Interviewer: The target is an MmpS family membrane protein from Leucobacter komagatae, possibly a single domain of it: MSIGVLALGVAGCAPTLPTTGTVTAALQTPSGSEASDPVDIVVSVDGAEVASFRLNEGEGQSVGEIPFGWVTIDAVGLCSGEAELLATSPTMSLTIGDTCAVGD

The starting minibinder is: GIRITISKTREDGDGRAYFSINIYDDKNDIKSVSVDIYREDKKSISYDIIITLKNGEERRFRISKR

Co-folded model of the target and the binder:
Amino acid sequence: MSIGVLALGVAGCAPTLPTTGTVTAALQTPSGSEASDPVDIVVSVDGAEVASFRLNEGEGQSVGEIPFGWVTIDAVGLCSGEAELLATSPTMSLTIGDTCAVGD
Amino acid sequence: GIRITISKTREDGDGRAYFSINIYDDKNDIKSVSVDIYREDKKSISYDIIITLKNGEERRFRISKR
Repeated sequence: MSIGVLALGVAGCAPTLPTTGTVTAALQTPSGSEASDPVDIVVSVDGAEVASFRLNEGEGQSVGEIPFGWVTIDAVGLCSGEAELLATSPTMSLTIGDTCAVGD
Repeated sequence: GIRITISKTREDGDGRAYFSINIYDDKNDIKSVSVDIYREDKKSISYDIIITLKNGEERRFRISKR
């Protein structure tokens, strides 16, 4: 019977804060029916690149284990979004379409 | 969470462009918003957005467009 192990860790814990963040980028299908070229995405924290990937039209990708700090999601040649990732605000996104939208 | 978009609302005959900044907040926890708009170089515009939440926290965002 290992039920006592459950009581050890769960009953006494407050919700824990994450130690790393997650970044999401998405390339929307344009409403004007013109196909979008692929977009290179580069993610940096405090000026140092930590991830890169390419999105085709209609694609999105999330990348976890991003260090906390000042994060830039750069859609190369188009736009970028920046925000601070913190344990209390550990997620960030850039959506690329007719405009650029940043969120947390 | 908070979501910020920049939309071009119109362009006049002199080539001036008018933009709106849309801020969406599904928790209804924004107390105030501050926006600073500046040109980083001759091809790009940057928008610095500082959001103060009702609990006193600040969230900072930047959007740069080419």

Designer: All structures and outcomes here come from prediction, not measurement, and real binding may differ.

Interviewer: The first candidate swaps I6R and R59I. Binder Ile6 grazes target Thr99 and Cys100, while Arg59 rests on target Ser89 and salt-bridges Asp104. Do the swaps improve predicted binding, or are they a liability?

Designer: A large liability. No reliable pose emerges, perhaps because a charge pair is lost or Arg6 fits poorly. The starting design remains our template, the best so far.

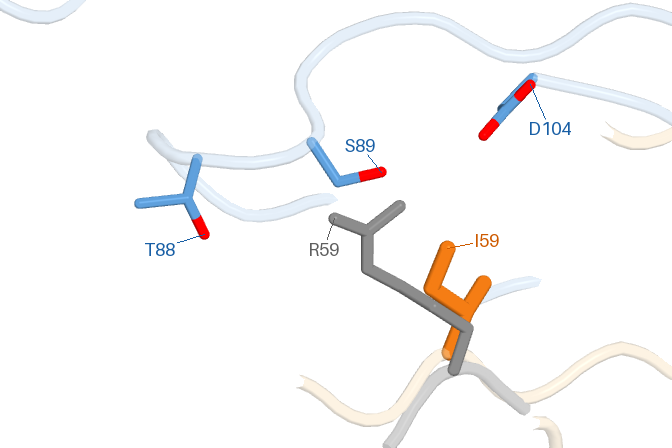
R59I near target Thr88, Ser89 and Asp104, with the old side chain gray, the new orange and target residues blue. Here and below, any dashes link polar atoms that lie close in one sampled model; some don't hold up in repeat predictions, and the text doesn't count them.

Interviewer: Besides Arg59's contacts, binder Phe61 lies against target Ala83, Val102 and Asp104, and Arg66 meets Gly77 and Leu78. Tell me whether R59L, F61N and R66A affect predicted binding.

Designer: They seem to: it weakens sharply, leaving no trustworthy pose. Losing the aromatic cover over target Val102 may contribute.

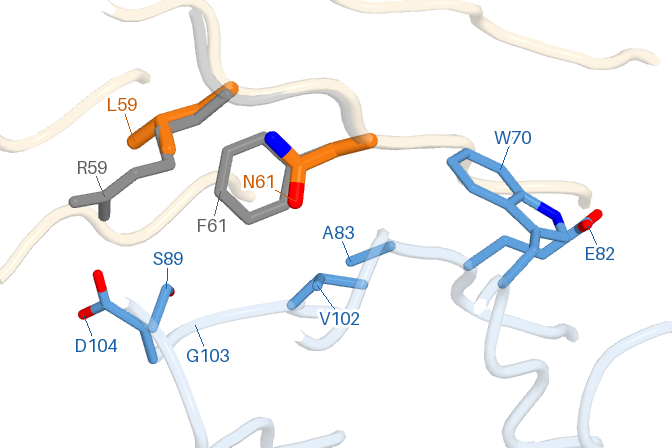
F61N and R59L near target Ala83, Ser89, Val102 and Asp104.

Interviewer: F61E replaces that same ring, and R62K an arginine salt-bridged to target Glu82. Is expected binding lower or higher?

Designer: Much lower. Binder Lys62 keeps the backbone hydrogen bond to Glu82 but not the salt bridge. Glu61 only skims the target, plausibly because a carboxylate suits Ala83 and Val102 poorly.

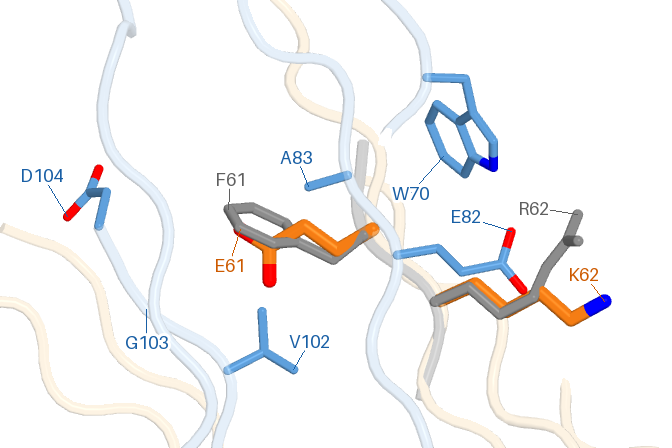
R62K and F61E near target Glu82, Ala83 and Val102.

Interviewer: Binder Ile63 packs against target Val102, and Ser64 pairs backbones with Ser80. Do I63H and S64Y help or hurt in the model?

Designer: They hurt badly. Binder His63 reaches target Cys100, Ala101 and Val102, and Tyr64 keeps the pairing, so the contacts don't explain it.

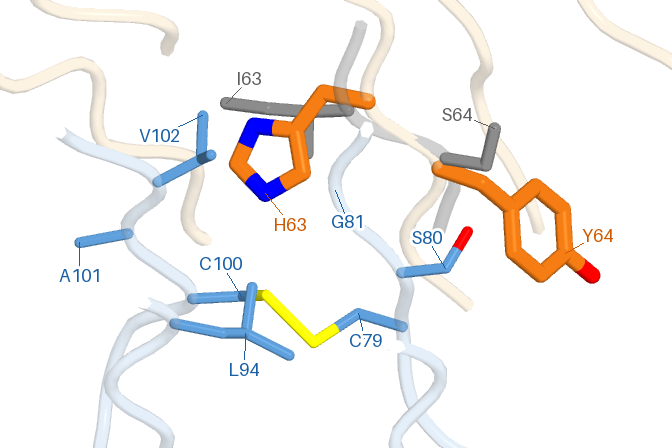
I63H and S64Y near target Ser80, Cys100 and Val102.

Interviewer: Binder Arg60 leans on target Trp70, and Arg62 pairs with Glu82. Tell me whether R60I and R62E affect modelled binding.

Designer: They seem to: it weakens. Ile60 still touches Trp70, but Glu62 puts a negative charge beside target Glu82, suggesting repulsion.

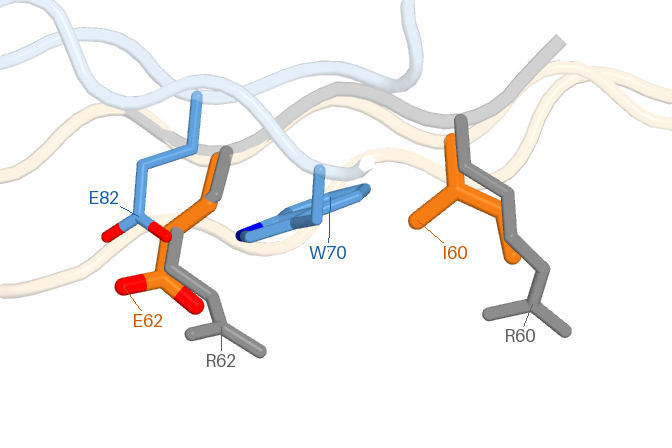
R62E and R60I near target Trp70 and Glu82.

Interviewer: Binder Ile4 hydrogen-bonds to target Val102's backbone, Ile63 packs against that valine, and Ile6 brushes Thr99 and Cys100. Is predicted binding lower or higher after I4K, I6M and I63F?

Designer: Far lower, with no dependable pose. Added charge or bulk may disturb the fit, so we keep the starting design.

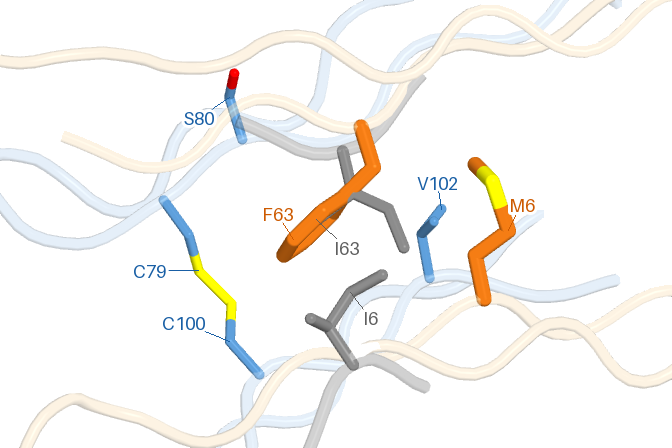
I63F and I6M near target Cys79, Cys100 and Val102.

Interviewer: Binder Thr5 sits on target Ala101, and Lys65 hardly reaches Leu78 and Cys79. Are T5V and K65M an expected improvement or a liability?

Designer: An improvement, and both enter the template. Val5 covers target Thr99 and Ala101, and Met65 settles on Cys100. Nonpolar side chains probably suit this patch, though the swaps' shares can't be separated.

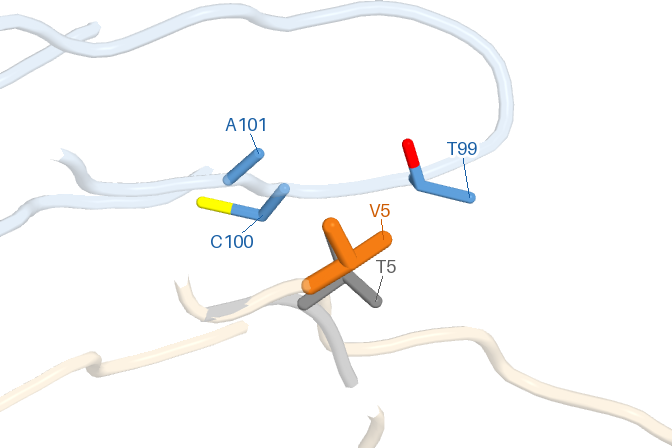
T5V near target Thr99, Cys100 and Ala101.

Interviewer: Binder Ile4 bonds to target Val102's backbone, and Arg62 salt-bridges Glu82. Tell me whether I4V and R62N affect predicted binding.

Designer: They don't appear to, so the template stays. Both backbone bonds survive, and the lost salt bridge looks dispensable.

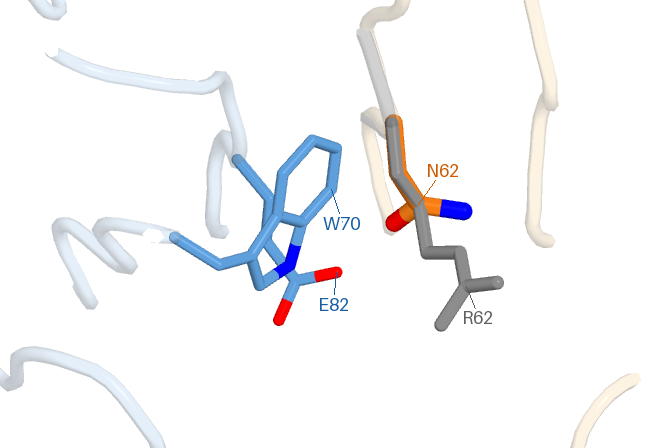
R62N near target Trp70 and Glu82.

Interviewer: Binder Arg59 salt-bridges target Asp104, and Met65 rests on Cys100. Is computed binding lower or higher after R59M and M65F?

Designer: Lower. Phe65 touches target Cys79 and Cys100, and Met59 touches Asp104 without pairing charges. Binder Phe61 slips off Asp104 and Arg66 off Gly77. Either the missing charge or the rigid ring could be responsible.

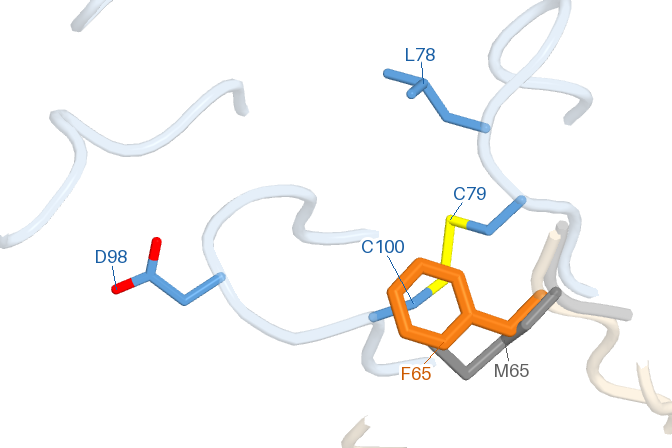
M65F near target Leu78, Cys79 and Cys100.

Interviewer: Binder Ile4 and Ile63 meet target Val102, and Met65 meets Cys100. Do I4K, I63V and M65F help or hurt in the prediction?

Designer: They hurt greatly. Val63 and Phe65 both reach target Cys100, but Lys4 loses the backbone bond to Val102, which may loosen the strand pairing.

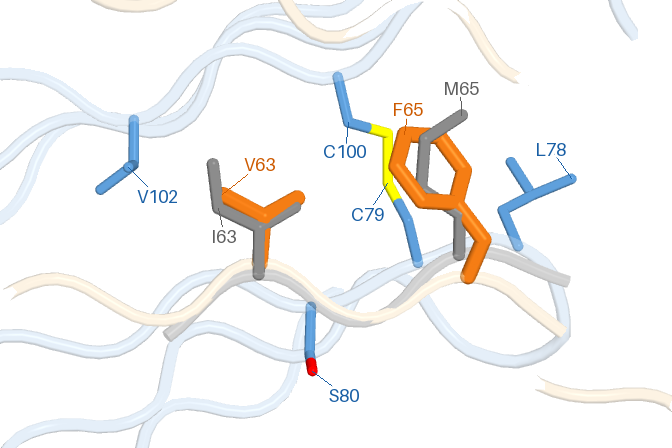
I63V and M65F near target Cys79, Cys100 and Val102.

Interviewer: Binder Ser7 grazes target Thr99, while Arg66 touches Gly77 and bonds to Leu78's backbone. Tell me whether S7P and R66N affect expected binding.

Designer: Apparently not, and neither is kept. Pro7 makes only glancing contact, and Asn66 preserves the backbone bond, which needs no particular side chain.

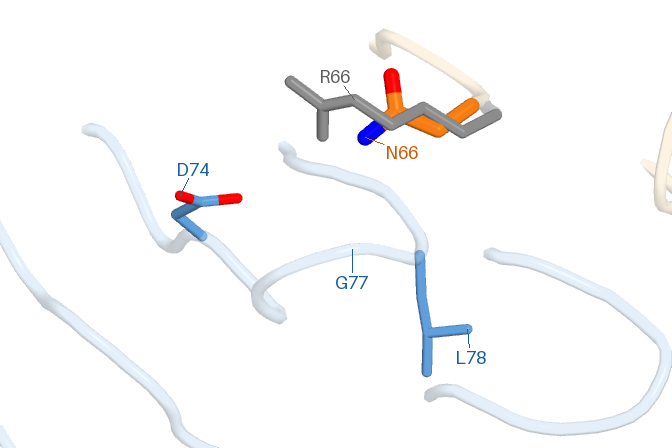
R66N near target Asp74, Gly77 and Leu78.

Interviewer: Binder Val5 covers target Thr99 and Ala101, and Ser7 skims Thr99. Is predicted binding lower or higher after V5L and S7D?

Designer: Lower. Leu5 keeps those contacts, and Asp7 packs against Thr99. Possibly leucine favors a strand less than valine, or aspartate is unwelcome near target Asp98.

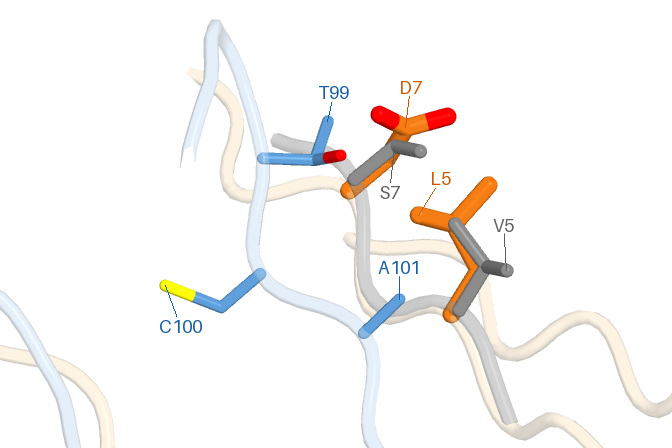
V5L and S7D near target Thr99 and Ala101.

Interviewer: S7R changes that lightly touching serine, and D29N a binder loop residue with no steady target contact. Do they improve modelled binding, or are they a liability?

Designer: They improve it, and both join the template. Arg7 lies on target Thr99, binder Ile4 gains packing with Val102 and Ile63 with Ala101, though Arg66 leaves Gly77. Asn29 stays clear. Both swaps make the binder more positive, which may suit this acidic target.

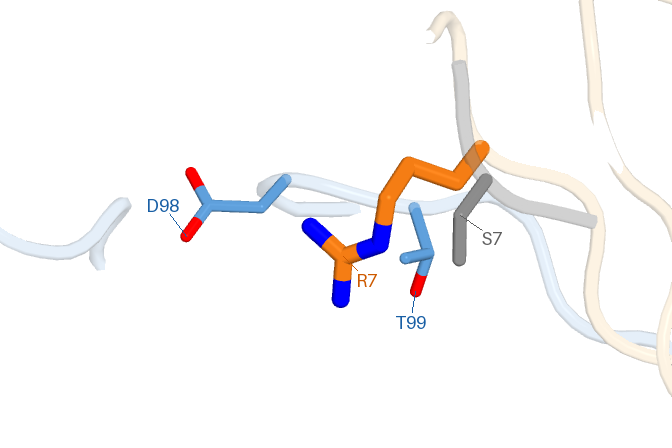
S7R near target Asp98 and Thr99.

Interviewer: Binder Ile6 and Ser64 pair backbones with target Cys100 and Ser80, and Ile63 spans Cys100 to Val102. Tell me whether I6F, I63Y and S64H affect predicted binding.

Designer: They seem to: it falls steeply. The backbone bonds hold, but Tyr63 shifts to target Cys79 and Cys100, and both it and binder Ile4 stop packing against Val102. The rings may be too bulky.

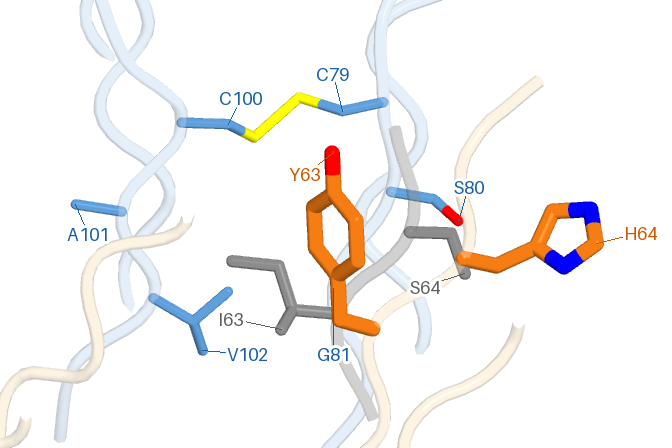
I63Y and S64H near target Cys79, Ser80, Cys100 and Val102.

Interviewer: Binder Ile2 hydrogen-bonds to target Asp104, and Ile4 bonds to and packs against Val102. Is expected binding lower or higher after I2V and I4M?

Designer: Essentially the same, so the template stands. Met4 gives up the packing, but both positions keep their backbone bonds, which seem to matter more.

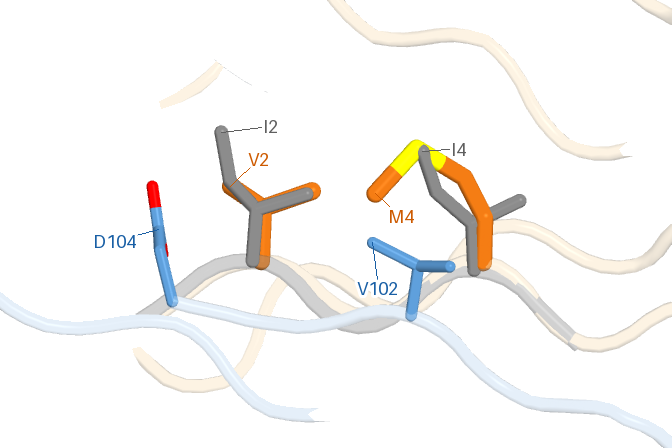
I2V and I4M near target Val102 and Asp104.

Interviewer: Binder Gly1 brushes target Asp104, Ile6 pairs with Cys100, and Arg66 salt-bridges Asp74 and bonds to Leu78. Are G1S, I6V and R66Q a predicted improvement or a liability?

Designer: An improvement, and all are carried forward. Ser1 and Val6 behave like their predecessors. Gln66 trades the salt bridge for a hydrogen bond to target Gly77's backbone and packing on Gly77 and Leu78, while binder Met65 reaches Thr99. That snugger end may explain the gain, though no swap is isolated.

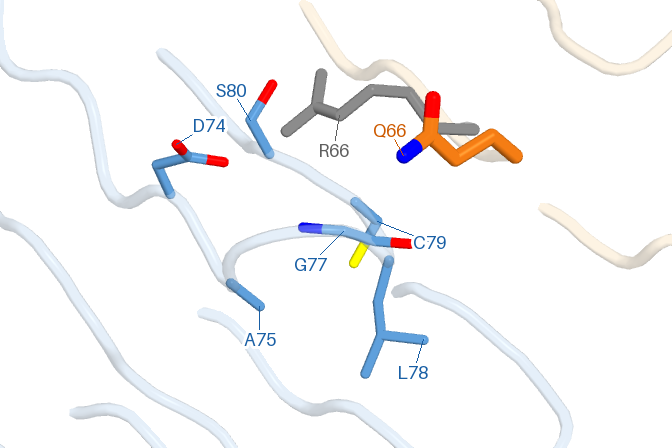
R66Q near target Asp74, Gly77 and Leu78.

Interviewer: Binder Val5 and Ile63 together cover target Thr99 through Val102. Tell me whether V5N and I63N affect computed binding.

Designer: They seem to: it drops sharply. Asn63 hydrogen-bonds to target Cys100's backbone, but Asn5 scarcely touches, and binder Met65 and Gln66 lose contacts. A new polar bond apparently can't replace nonpolar packing here.

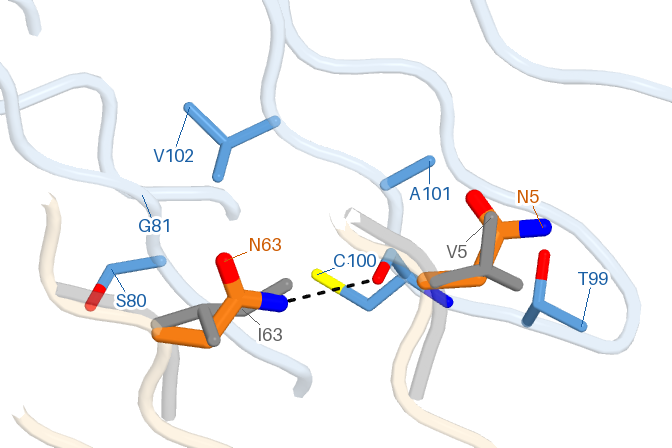
I63N and V5N near target Thr99, Cys100, Ala101 and Val102.

Interviewer: Binder Arg3 skims target Thr95 and Ala101 through Gly103, and Tyr38 grazes Glu82. Is predicted binding lower or higher after R3N and Y38R?

Designer: Neither, and the template stays. Asn3 remains marginal and Arg38 has no steady contact, though binder Arg62 salt-bridges target Glu82. Both positions look peripheral.

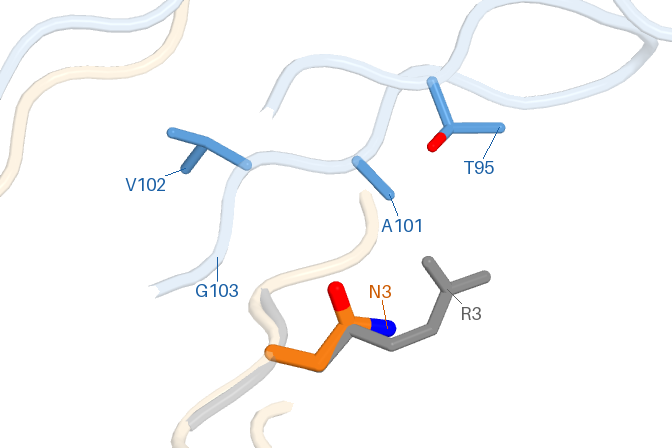
R3N near target Thr95, Ala101, Val102 and Gly103.

Interviewer: Which design comes out best?

Designer: The template carrying G1S, T5V, I6V, S7R, D29N, K65M and R66Q. It has a confidently modelled interface and is predicted to bind far better than the start: SIRIVVRKTREDGDGRAYFSINIYDDKNNIKSVSVDIYREDKKSISYDIIITLKNGEERRFRISMQ

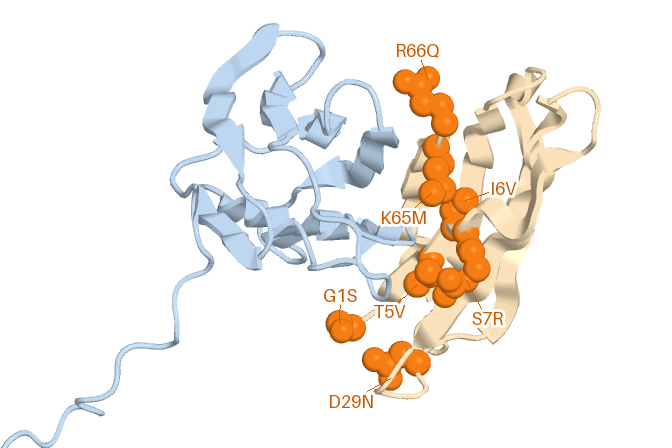
The final complex, with the target pale blue, the binder pale orange and changed side chains as orange spheres.

Interviewer: What does this target want from a binder?

Designer: The predictions favor two strands pairing with its backbone: binder positions 2, 4 and 6 with target Asp104, Val102 and Cys100, and positions 62, 64 and 66 with Glu82, Ser80 and Leu78. Nonpolar side chains cover the target's Thr99 to Val102 stretch, with valine at 5, phenylalanine at 61, isoleucine at 63 and methionine at 65, and aliphatic residues suit 2, 4 and 6. At the margins, the favored design has arginine at 7, 59 and 60, and glutamine at 66.

Since the swaps come in groups, the warnings are inferences. The predictions argue against lysine at 4, acids at 7, 61 or 62, rings at 6 or 63 to 65, and asparagine at 5 or 61. Every candidate that replaces binder Arg59 or Ile63 fares worse.